# Mutating a nanobody against a DUF4377 protein

The target was a DUF4377 domain-containing protein from Flavobacteriaceae.

Target sequence: MKLHFILSIFALVFSCNDNSDIPAEEIELRVNSYTVECYGEMEGKCLLVQEGDKIGTEDWEFFYYEDSIEGFDYEPGYMYDLIVRKITVKDPPQDGSSFRYELIRVTSKESV

Starting nanobody (both chains numbered sequentially): EVQLVESGGGLVQAGGSLRLSCVASGITVSNRLFAWYRQPPGNERDWVATIHKDKIYYADSVKGRFTVSRDNAKNTLYLQMNSLEPEDTATYYCWDINRNIWGQGTLVTVSS

Predicted starting complex, target first:
Amino acid sequence: MKLHFILSIFALVFSCNDNSDIPAEEIELRVNSYTVECYGEMEGKCLLVQEGDKIGTEDWEFFYYEDSIEGFDYEPGYMYDLIVRKITVKDPPQDGSSFRYELIRVTSKESV
Amino acid sequence: EVQLVESGGGLVQAGGSLRLSCVASGITVSNRLFAWYRQPPGNERDWVATIHKDKIYYADSVKGRFTVSRDNAKNTLYLQMNSLEPEDTATYYCWDINRNIWGQGTLVTVSS
Repeated sequence: MKLHFILSIFALVFSCNDNSDIPAEEIELRVNSYTVECYGEMEGKCLLVQEGDKIGTEDWEFFYYEDSIEGFDYEPGYMYDLIVRKITVKDPPQDGSSFRYELIRVTSKESV
Repeated sequence: EVQLVESGGGLVQAGGSLRLSCVASGITVSNRLFAWYRQPPGNERDWVATIHKDKIYYADSVKGRFTVSRDNAKNTLYLQMNSLEPEDTATYYCWDINRNIWGQGTLVTVSS
């Protein structure tokens, strides 16, 4: 009885202590088989990415650059489905980017 | 079916100006990812500009001379080219990045 309540309290405390933690969630991303030239901090190639409900639509967003998903070795010519950790950045850059992404696993890599 | 048709190319003297059009059908140009590329004779396609939402990115070689705009009422993208030089001679293409569809191109020749 007491041990189960203590475990629930720890879980509640963990959930309620948002001020000290950077929130993270696991999400699905789709990464397009081709990149686009873009200019963030410098001239480079951006990934074209779909997140969540955008997957399978015509909407693509820029990720700056080919290395913008930590741990992901992008190879042009493949359409990727990924599971990534989406991490909130406490002090985002002036341009308003509030997130960084870490690869958890590649769930699909299809030649296009 | 989605099509992009470029027009407005031609022969122009160095230092002159030219305005290219890219008329879209089967899609709207608003809120979509587009780019302008050019292919000089005997060379690979070079990036000119990318249009991402309300932001426009330019290659360093055209910055300050070329301007991209969007006319949603005419479903048309424009490339205004000023201070043209012989090195700007190329076939110019618009690219619907979302669907990976290219126009047929329009030739610009800049004579000295």

All structures and binding outcomes here were computed rather than measured.

## 1. Binder positions 95 and 98

The first variant mutated tryptophan 95 to serine and asparagine 98 to methionine, both in CDR3. Trp95 had rested against target Tyr34, and Asn98 had hydrogen-bonded to the backbone of target Glu58.

Predicted affinity fell sharply, so the starting sequence remained the working design. No reliable binding mode emerged, perhaps because aromatic packing and a polar contact were removed together.

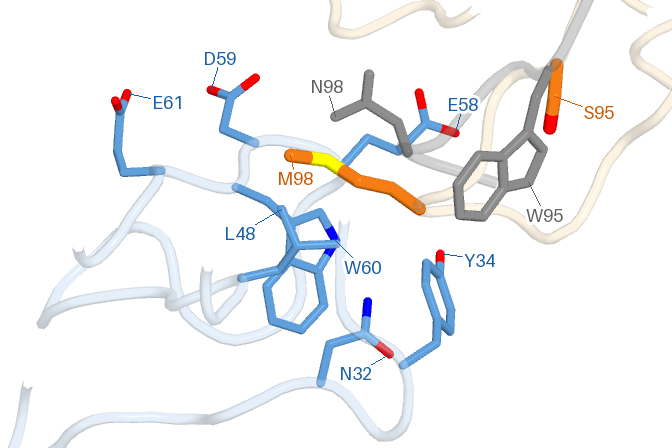
Trp95 to serine and Asn98 to methionine, overlaid on the earlier pose near target Tyr34 and Glu58, with old side chains gray, new ones orange and target residues blue. Dashes in these pictures mark polar contacts in a single prediction; the text goes by what most predictions agree on, which may be fewer bonds.

## 2. Binder positions 57 and 97

Next came tyrosine 57 to aspartate (CDR2) and isoleucine 97 to valine (CDR3). Tyr57 had touched target Tyr39 and Phe62 and hydrogen-bonded to Tyr64. Ile97 had packed against target Val36 and Leu48, its backbone bonding to Tyr34.

This variant outperformed the start in silico and became the working design. Val97 preserved isoleucine's contacts, while Asp57 lay against target Tyr39 and bonded to its backbone. Binder Tyr37 also engaged target Glu37 more fully. Smaller side chains may have allowed closer seating, though neither mutation was tested alone.

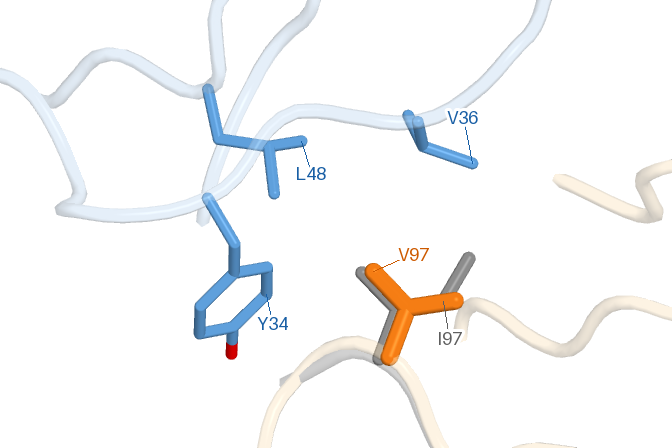
Ile97 to valine, with target Tyr34, Val36 and Leu48.

## 3. Binder position 33

In CDR1, a residue lying against target Phe62 was changed: leucine 33 to isoleucine.

The mutation was predicted to strengthen binding and was carried forward. Ile33 reached target Trp60 as well as Phe62, and binder Asp57 now touched target Cys38. Branching nearer the backbone probably suited this aromatic patch.

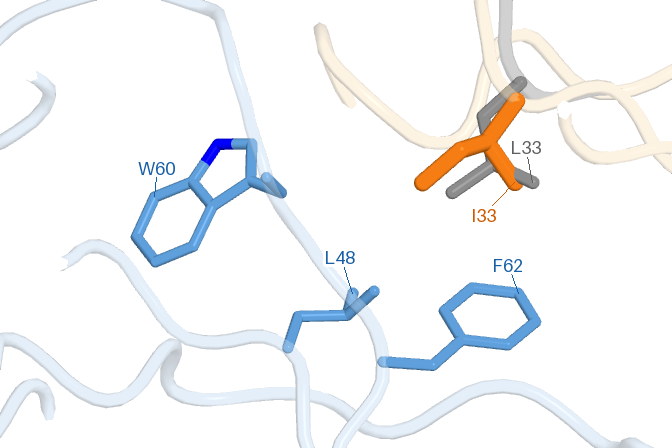
Leu33 to isoleucine, with target Trp60 and Phe62.

## 4. Binder positions 33 and 50

This variant paired isoleucine 33 to methionine with threonine 50 to proline. Ile33 had contacted target Trp60 and Phe62; Thr50, in CDR2, had touched Phe62 and bonded to the backbone of target Glu37.

It underperformed badly in silico. Met33 extended to target Leu48, but Pro50 only grazed the target. Proline cannot donate a hydrogen bond, which may have mattered beside this exposed strand.

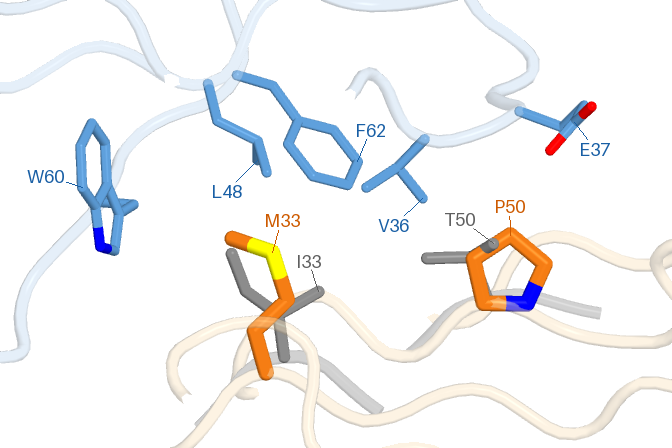
Ile33 to methionine and Thr50 to proline, with target Glu37, Leu48 and Phe62.

## 5. Binder positions 57 and 99

The mutations were aspartate 57 to tyrosine and, in CDR3, arginine 99 to lysine. Asp57 had touched target Cys38 and bonded to the Tyr39 backbone; Arg99 had formed a salt bridge with target Glu58.

Predicted affinity fell. Lys99 kept the salt bridge, while Tyr57 traded the backbone bond for one to target Tyr64. Binder Tyr37 and Trp47 lost packing, suggesting that the framework sat less snugly.

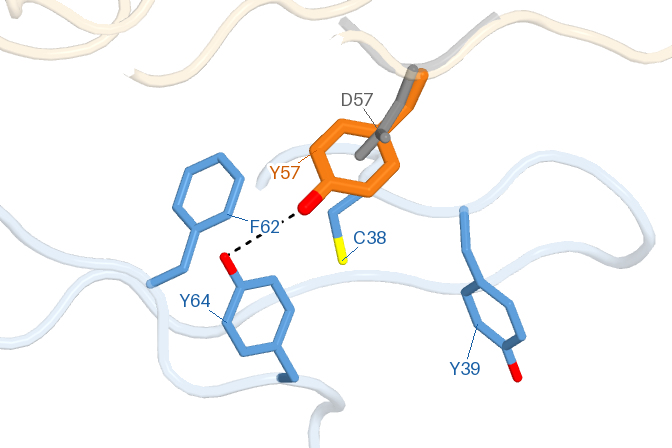
Asp57 to tyrosine, with target Cys38, Tyr39 and Tyr64.

## 6. Binder positions 57 and 95

Here aspartate 57 to asparagine accompanied tryptophan 95 to isoleucine. Asp57 had adjoined target Cys38 and Tyr39, and Trp95 had covered target Tyr34 and Val36.

The pair was predicted to weaken binding greatly, and its placement was uncertain. As in variant 1, losing tryptophan's broad ring was a plausible but unisolated cause.

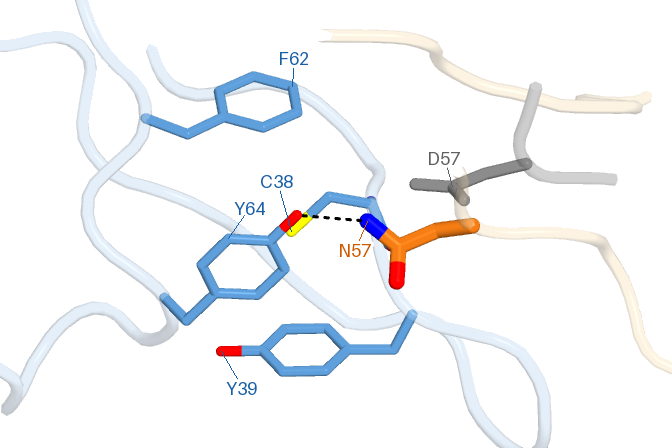
Asp57 to asparagine, with target Cys38 and Tyr39.

## 7. Binder positions 57 and 98

Aspartate 57 to asparagine recurred, now with asparagine 98 to serine. The old residues had bonded to the target backbone at Tyr39 and Glu58, respectively.

The variant underperformed in silico. Asn57 merely brushed target Tyr64, and the Ser98 backbone bonded to target Tyr34. New contacts, including binder Arg32 with target Asp59, apparently could not replace the original backbone bonds.

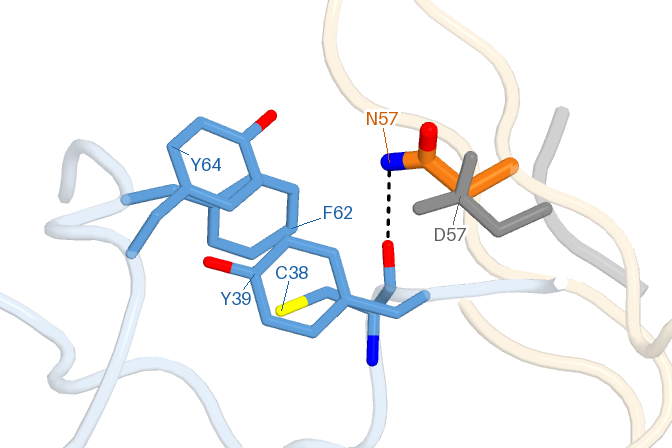
Asp57 to asparagine, with target Tyr39 and Tyr64.

## 8. Binder positions 50 and 98

Threonine 50 to tryptophan and asparagine 98 to tyrosine replaced residues bonded to the target backbone at Glu37 and Glu58.

Predicted affinity fell steeply, with no dependable model of the complex. Either ring may have been too bulky so near the target's main chain.

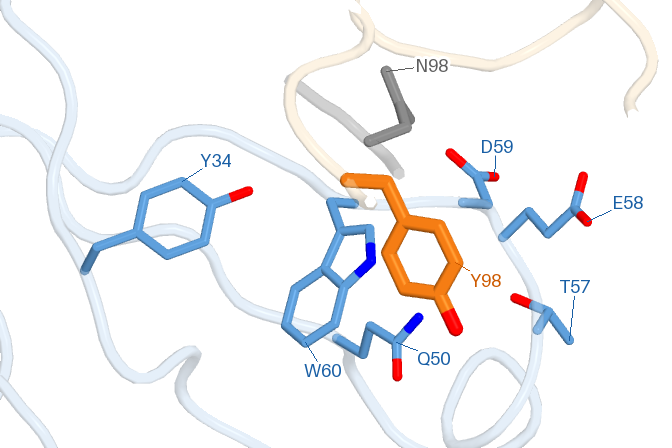
Asn98 to tyrosine, with target Glu58, Asp59 and Trp60.

## 9. Binder position 97

A single mutation, valine 97 to threonine, altered the side chain nestled against target Val36 and Leu48.

It was predicted to weaken binding severely, leaving the pose unresolved. Threonine resembles valine in shape, so the likely cost was placing a hydroxyl against hydrocarbon.

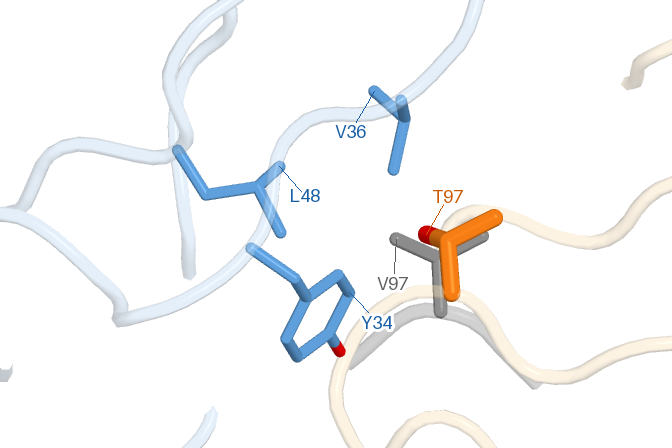
Val97 to threonine, with target Val36 and Leu48.

## 10. Binder positions 33 and 57

Isoleucine 33 to tryptophan was combined with aspartate 57 to tyrosine. Ile33 had met target Trp60 and Phe62, and Asp57 target Cys38 and Tyr39.

In silico, the combination underperformed by a wide margin. Trp33 additionally reached target Val36 and Leu48, but Tyr57 lost the backbone bond, and binder Tyr37 lost its bond to target Glu37. Added bulk may have displaced neighboring contacts.

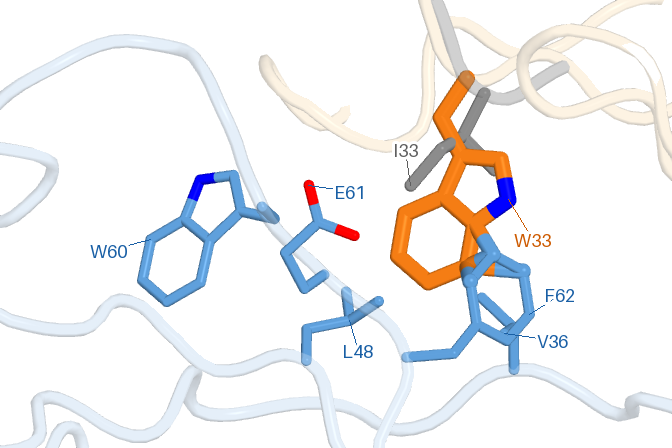
Ile33 to tryptophan, with target Val36, Leu48, Trp60 and Phe62.

## 11. Binder positions 32 and 99

Arginine 32 to glutamate (CDR1) and arginine 99 to phenylalanine changed both salt-bridge partners of target Glu58.

Predicted affinity dropped. Glu32 made no lasting contact, and Phe99 touched Glu58 without pairing with its charge. This acidic loop probably preferred positive neighbors.

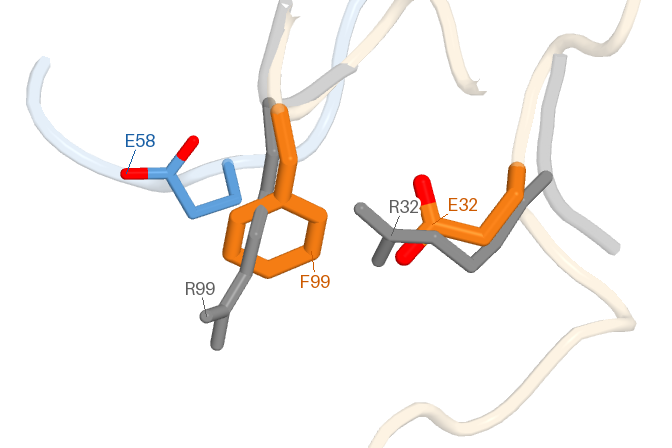
Arg32 to glutamate and Arg99 to phenylalanine, with target Glu58.

## 12. Binder positions 50 and 52

Within CDR2, threonine 50 to serine joined histidine 52 to leucine. Both old residues had touched target Phe62; Thr50 had bonded to the target's Glu37 backbone, and His52 to its Glu61.

Predicted affinity rose, making this the working design. Ser50 retained the backbone bond, and Leu52 packed against target Val36 and Phe62. Binder Lys53 gained a salt bridge to target Asp59 and a bond to the Trp60 backbone. Together these gains seemingly outweighed lost contacts, such as binder Ile33 with target Trp60.

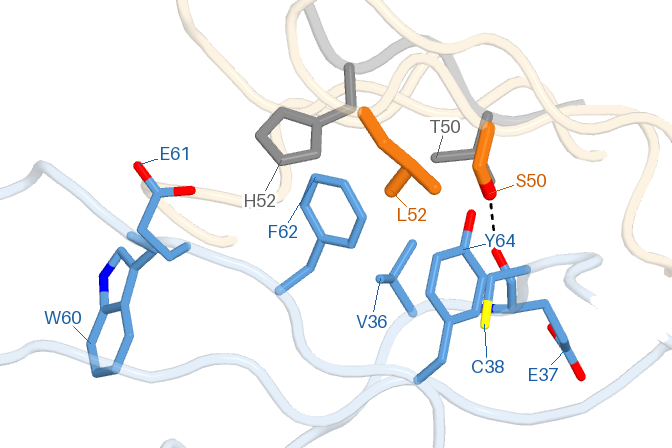
Thr50 to serine and His52 to leucine, with target Val36, Glu37, Glu61 and Phe62.

## 13. Binder positions 52 and 53

The next mutations were leucine 52 to tryptophan and lysine 53 to glutamine. Leu52 had contacted target Val36 and Phe62, while Lys53 had bridged target Asp59 and Glu61.

The variant greatly underperformed in silico. Trp52 exchanged Val36 for Glu61, and neutral Gln53 made no persistent contact. Losing the salt bridges probably contributed.

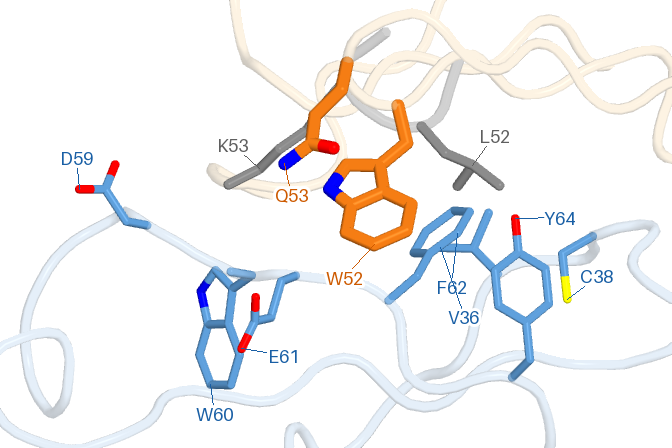
Leu52 to tryptophan and Lys53 to glutamine, with target Val36, Asp59, Glu61 and Phe62.

## 14. Binder positions 57 and 99

This variant carried aspartate 57 to glutamate and arginine 99 to tyrosine. Asp57 had bonded to target Tyr64 and the Tyr39 backbone, and Arg99 had paired with target Glu58.

These mutations were predicted to weaken binding substantially. Glu57 kept the Tyr64 bond but missed the backbone, perhaps through its extra length, and Tyr99 could form no salt bridge.

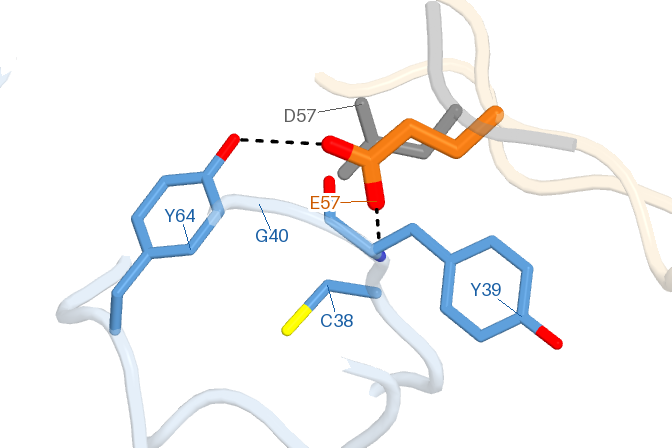
Asp57 to glutamate, with target Tyr39 and Tyr64.

## 15. Binder position 97

Valine 97 to leucine revisited the contact with target Val36 and Leu48.

Predicted affinity plunged, and no convincing pose was found. Since isoleucine had been accommodated, the problem was probably shape: unlike valine and isoleucine, leucine does not branch at the beta carbon.

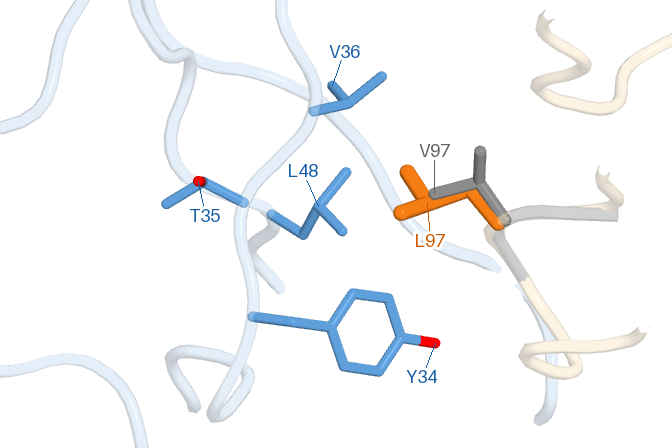
Val97 to leucine, overlaid on the earlier pose beside target Val36 and Leu48.

## 16. Binder position 97

The residue facing target Val36 and Leu48 was changed again: valine 97 to tryptophan.

This variant underperformed heavily in silico and had no settled orientation. The ring likely overfilled the site, possibly disrupting the backbone bond to target Tyr34.

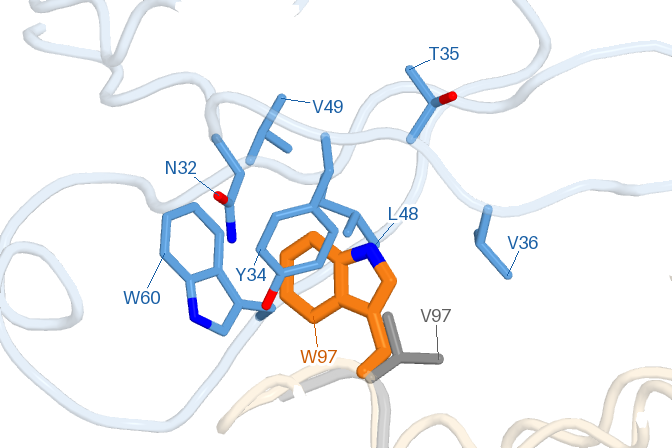
Val97 to tryptophan, overlaid on the earlier pose beside target Tyr34, Val36 and Leu48.

## 17. Binder positions 33 and 98

Isoleucine 33 to valine came with asparagine 98 to aspartate. Ile33 had touched target Phe62; Asn98 had touched target Trp60 and bonded to the Glu58 backbone.

A large fall in predicted affinity followed, without a trustworthy structure. Valine may have been too short, or aspartate repelled by the acidic loop.

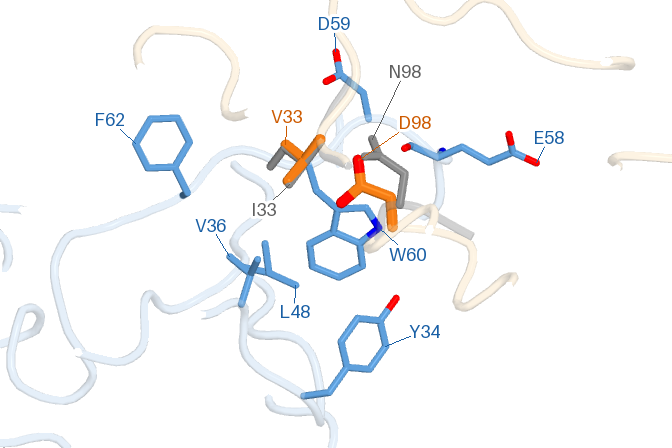
Ile33 to valine and Asn98 to aspartate, overlaid on the earlier pose near target Glu58 and Phe62.

## 18. Binder positions 52 and 99

Leucine 52 to lysine and arginine 99 to lysine affected contacts with target Val36 and Phe62, and with target Glu58, respectively.

Binding was predicted to weaken drastically, and the complex could not be placed reliably. Lys99 had kept its salt bridge in variant 5, so a charge on the hydrophobic patch at position 52 was the likelier problem.

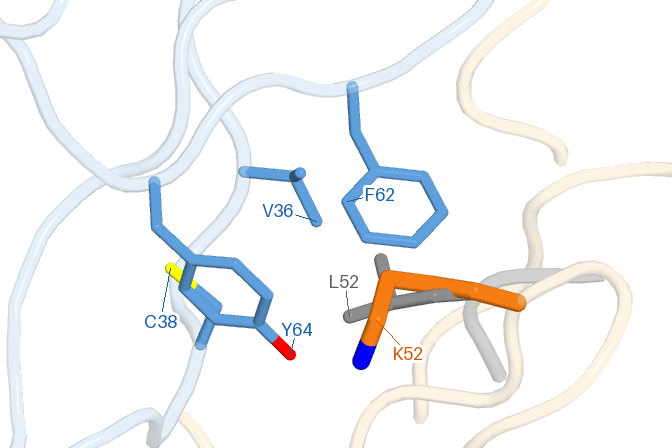
Leu52 to lysine, overlaid on the earlier pose beside target Val36 and Phe62.

## 19. Binder positions 55 and 100

Lysine 55 to phenylalanine (CDR2) was paired with asparagine 100 to phenylalanine (CDR3). Lys55 had hydrogen-bonded to target Tyr64, and Asn100 had leaned on target Tyr34.

Predicted affinity fell markedly, with no credible pose. Phenylalanine could not supply lysine's hydrogen bond, but the cause remained unclear.

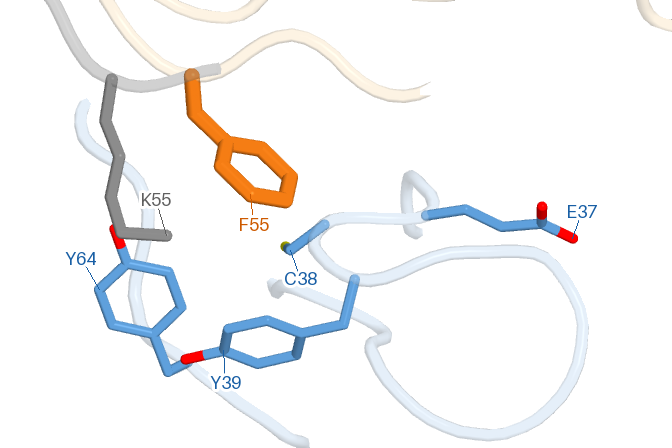
Lys55 to phenylalanine, with target Tyr39 and Tyr64.

## What the predictions favored in a binder

Variant 12 was the best design, far outperforming the start in silico with a confidently modelled interface. It carried the new residues Ile33, Ser50, Leu52, Asp57 and Val97.

Final sequence: EVQLVESGGGLVQAGGSLRLSCVASGITVSNRIFAWYRQPPGNERDWVASILKDKIDYADSVKGRFTVSRDNAKNTLYLQMNSLEPEDTATYYCWDVNRNIWGQGTLVTVSS

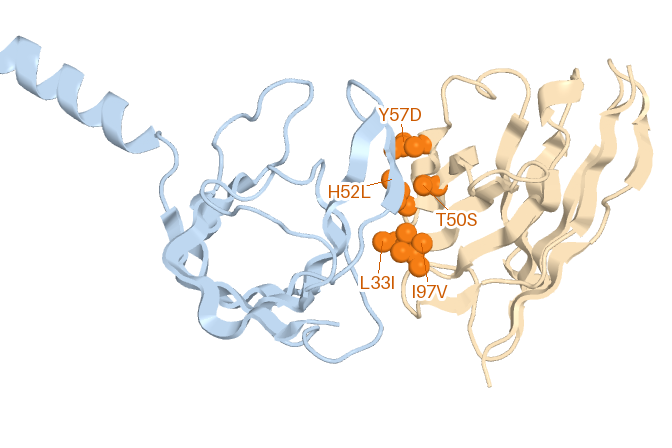
The final complex, with the target pale blue, the binder pale orange and side chains differing from the start as orange spheres.

The predictions favored compact hydrophobic side chains on the target's Val36, Leu48 and Phe62 patch: binder Ile33, Leu52 and Val97. Position 97 had the most direct evidence, as threonine, leucine and tryptophan each sharply lowered predicted affinity alone.

Around that patch, they favored short polar residues bonding to the target backbone: binder Ser50 to Glu37, Asp57 to Tyr39 and Asn98 to Glu58. Positive binder residues Arg32, Lys53 and Arg99 matched the target's acidic Glu58, Asp59 and Glu61. Binder Trp95 covered target Tyr34, while framework Tyr37 and Trp47 lay along the target's Glu37 strand.

Although paired mutations left individual contributions uncertain, the predictions argued against extra bulk, polar groups on the hydrophobic patch, lost backbone bonds and removing positive charge beside the acidic residues.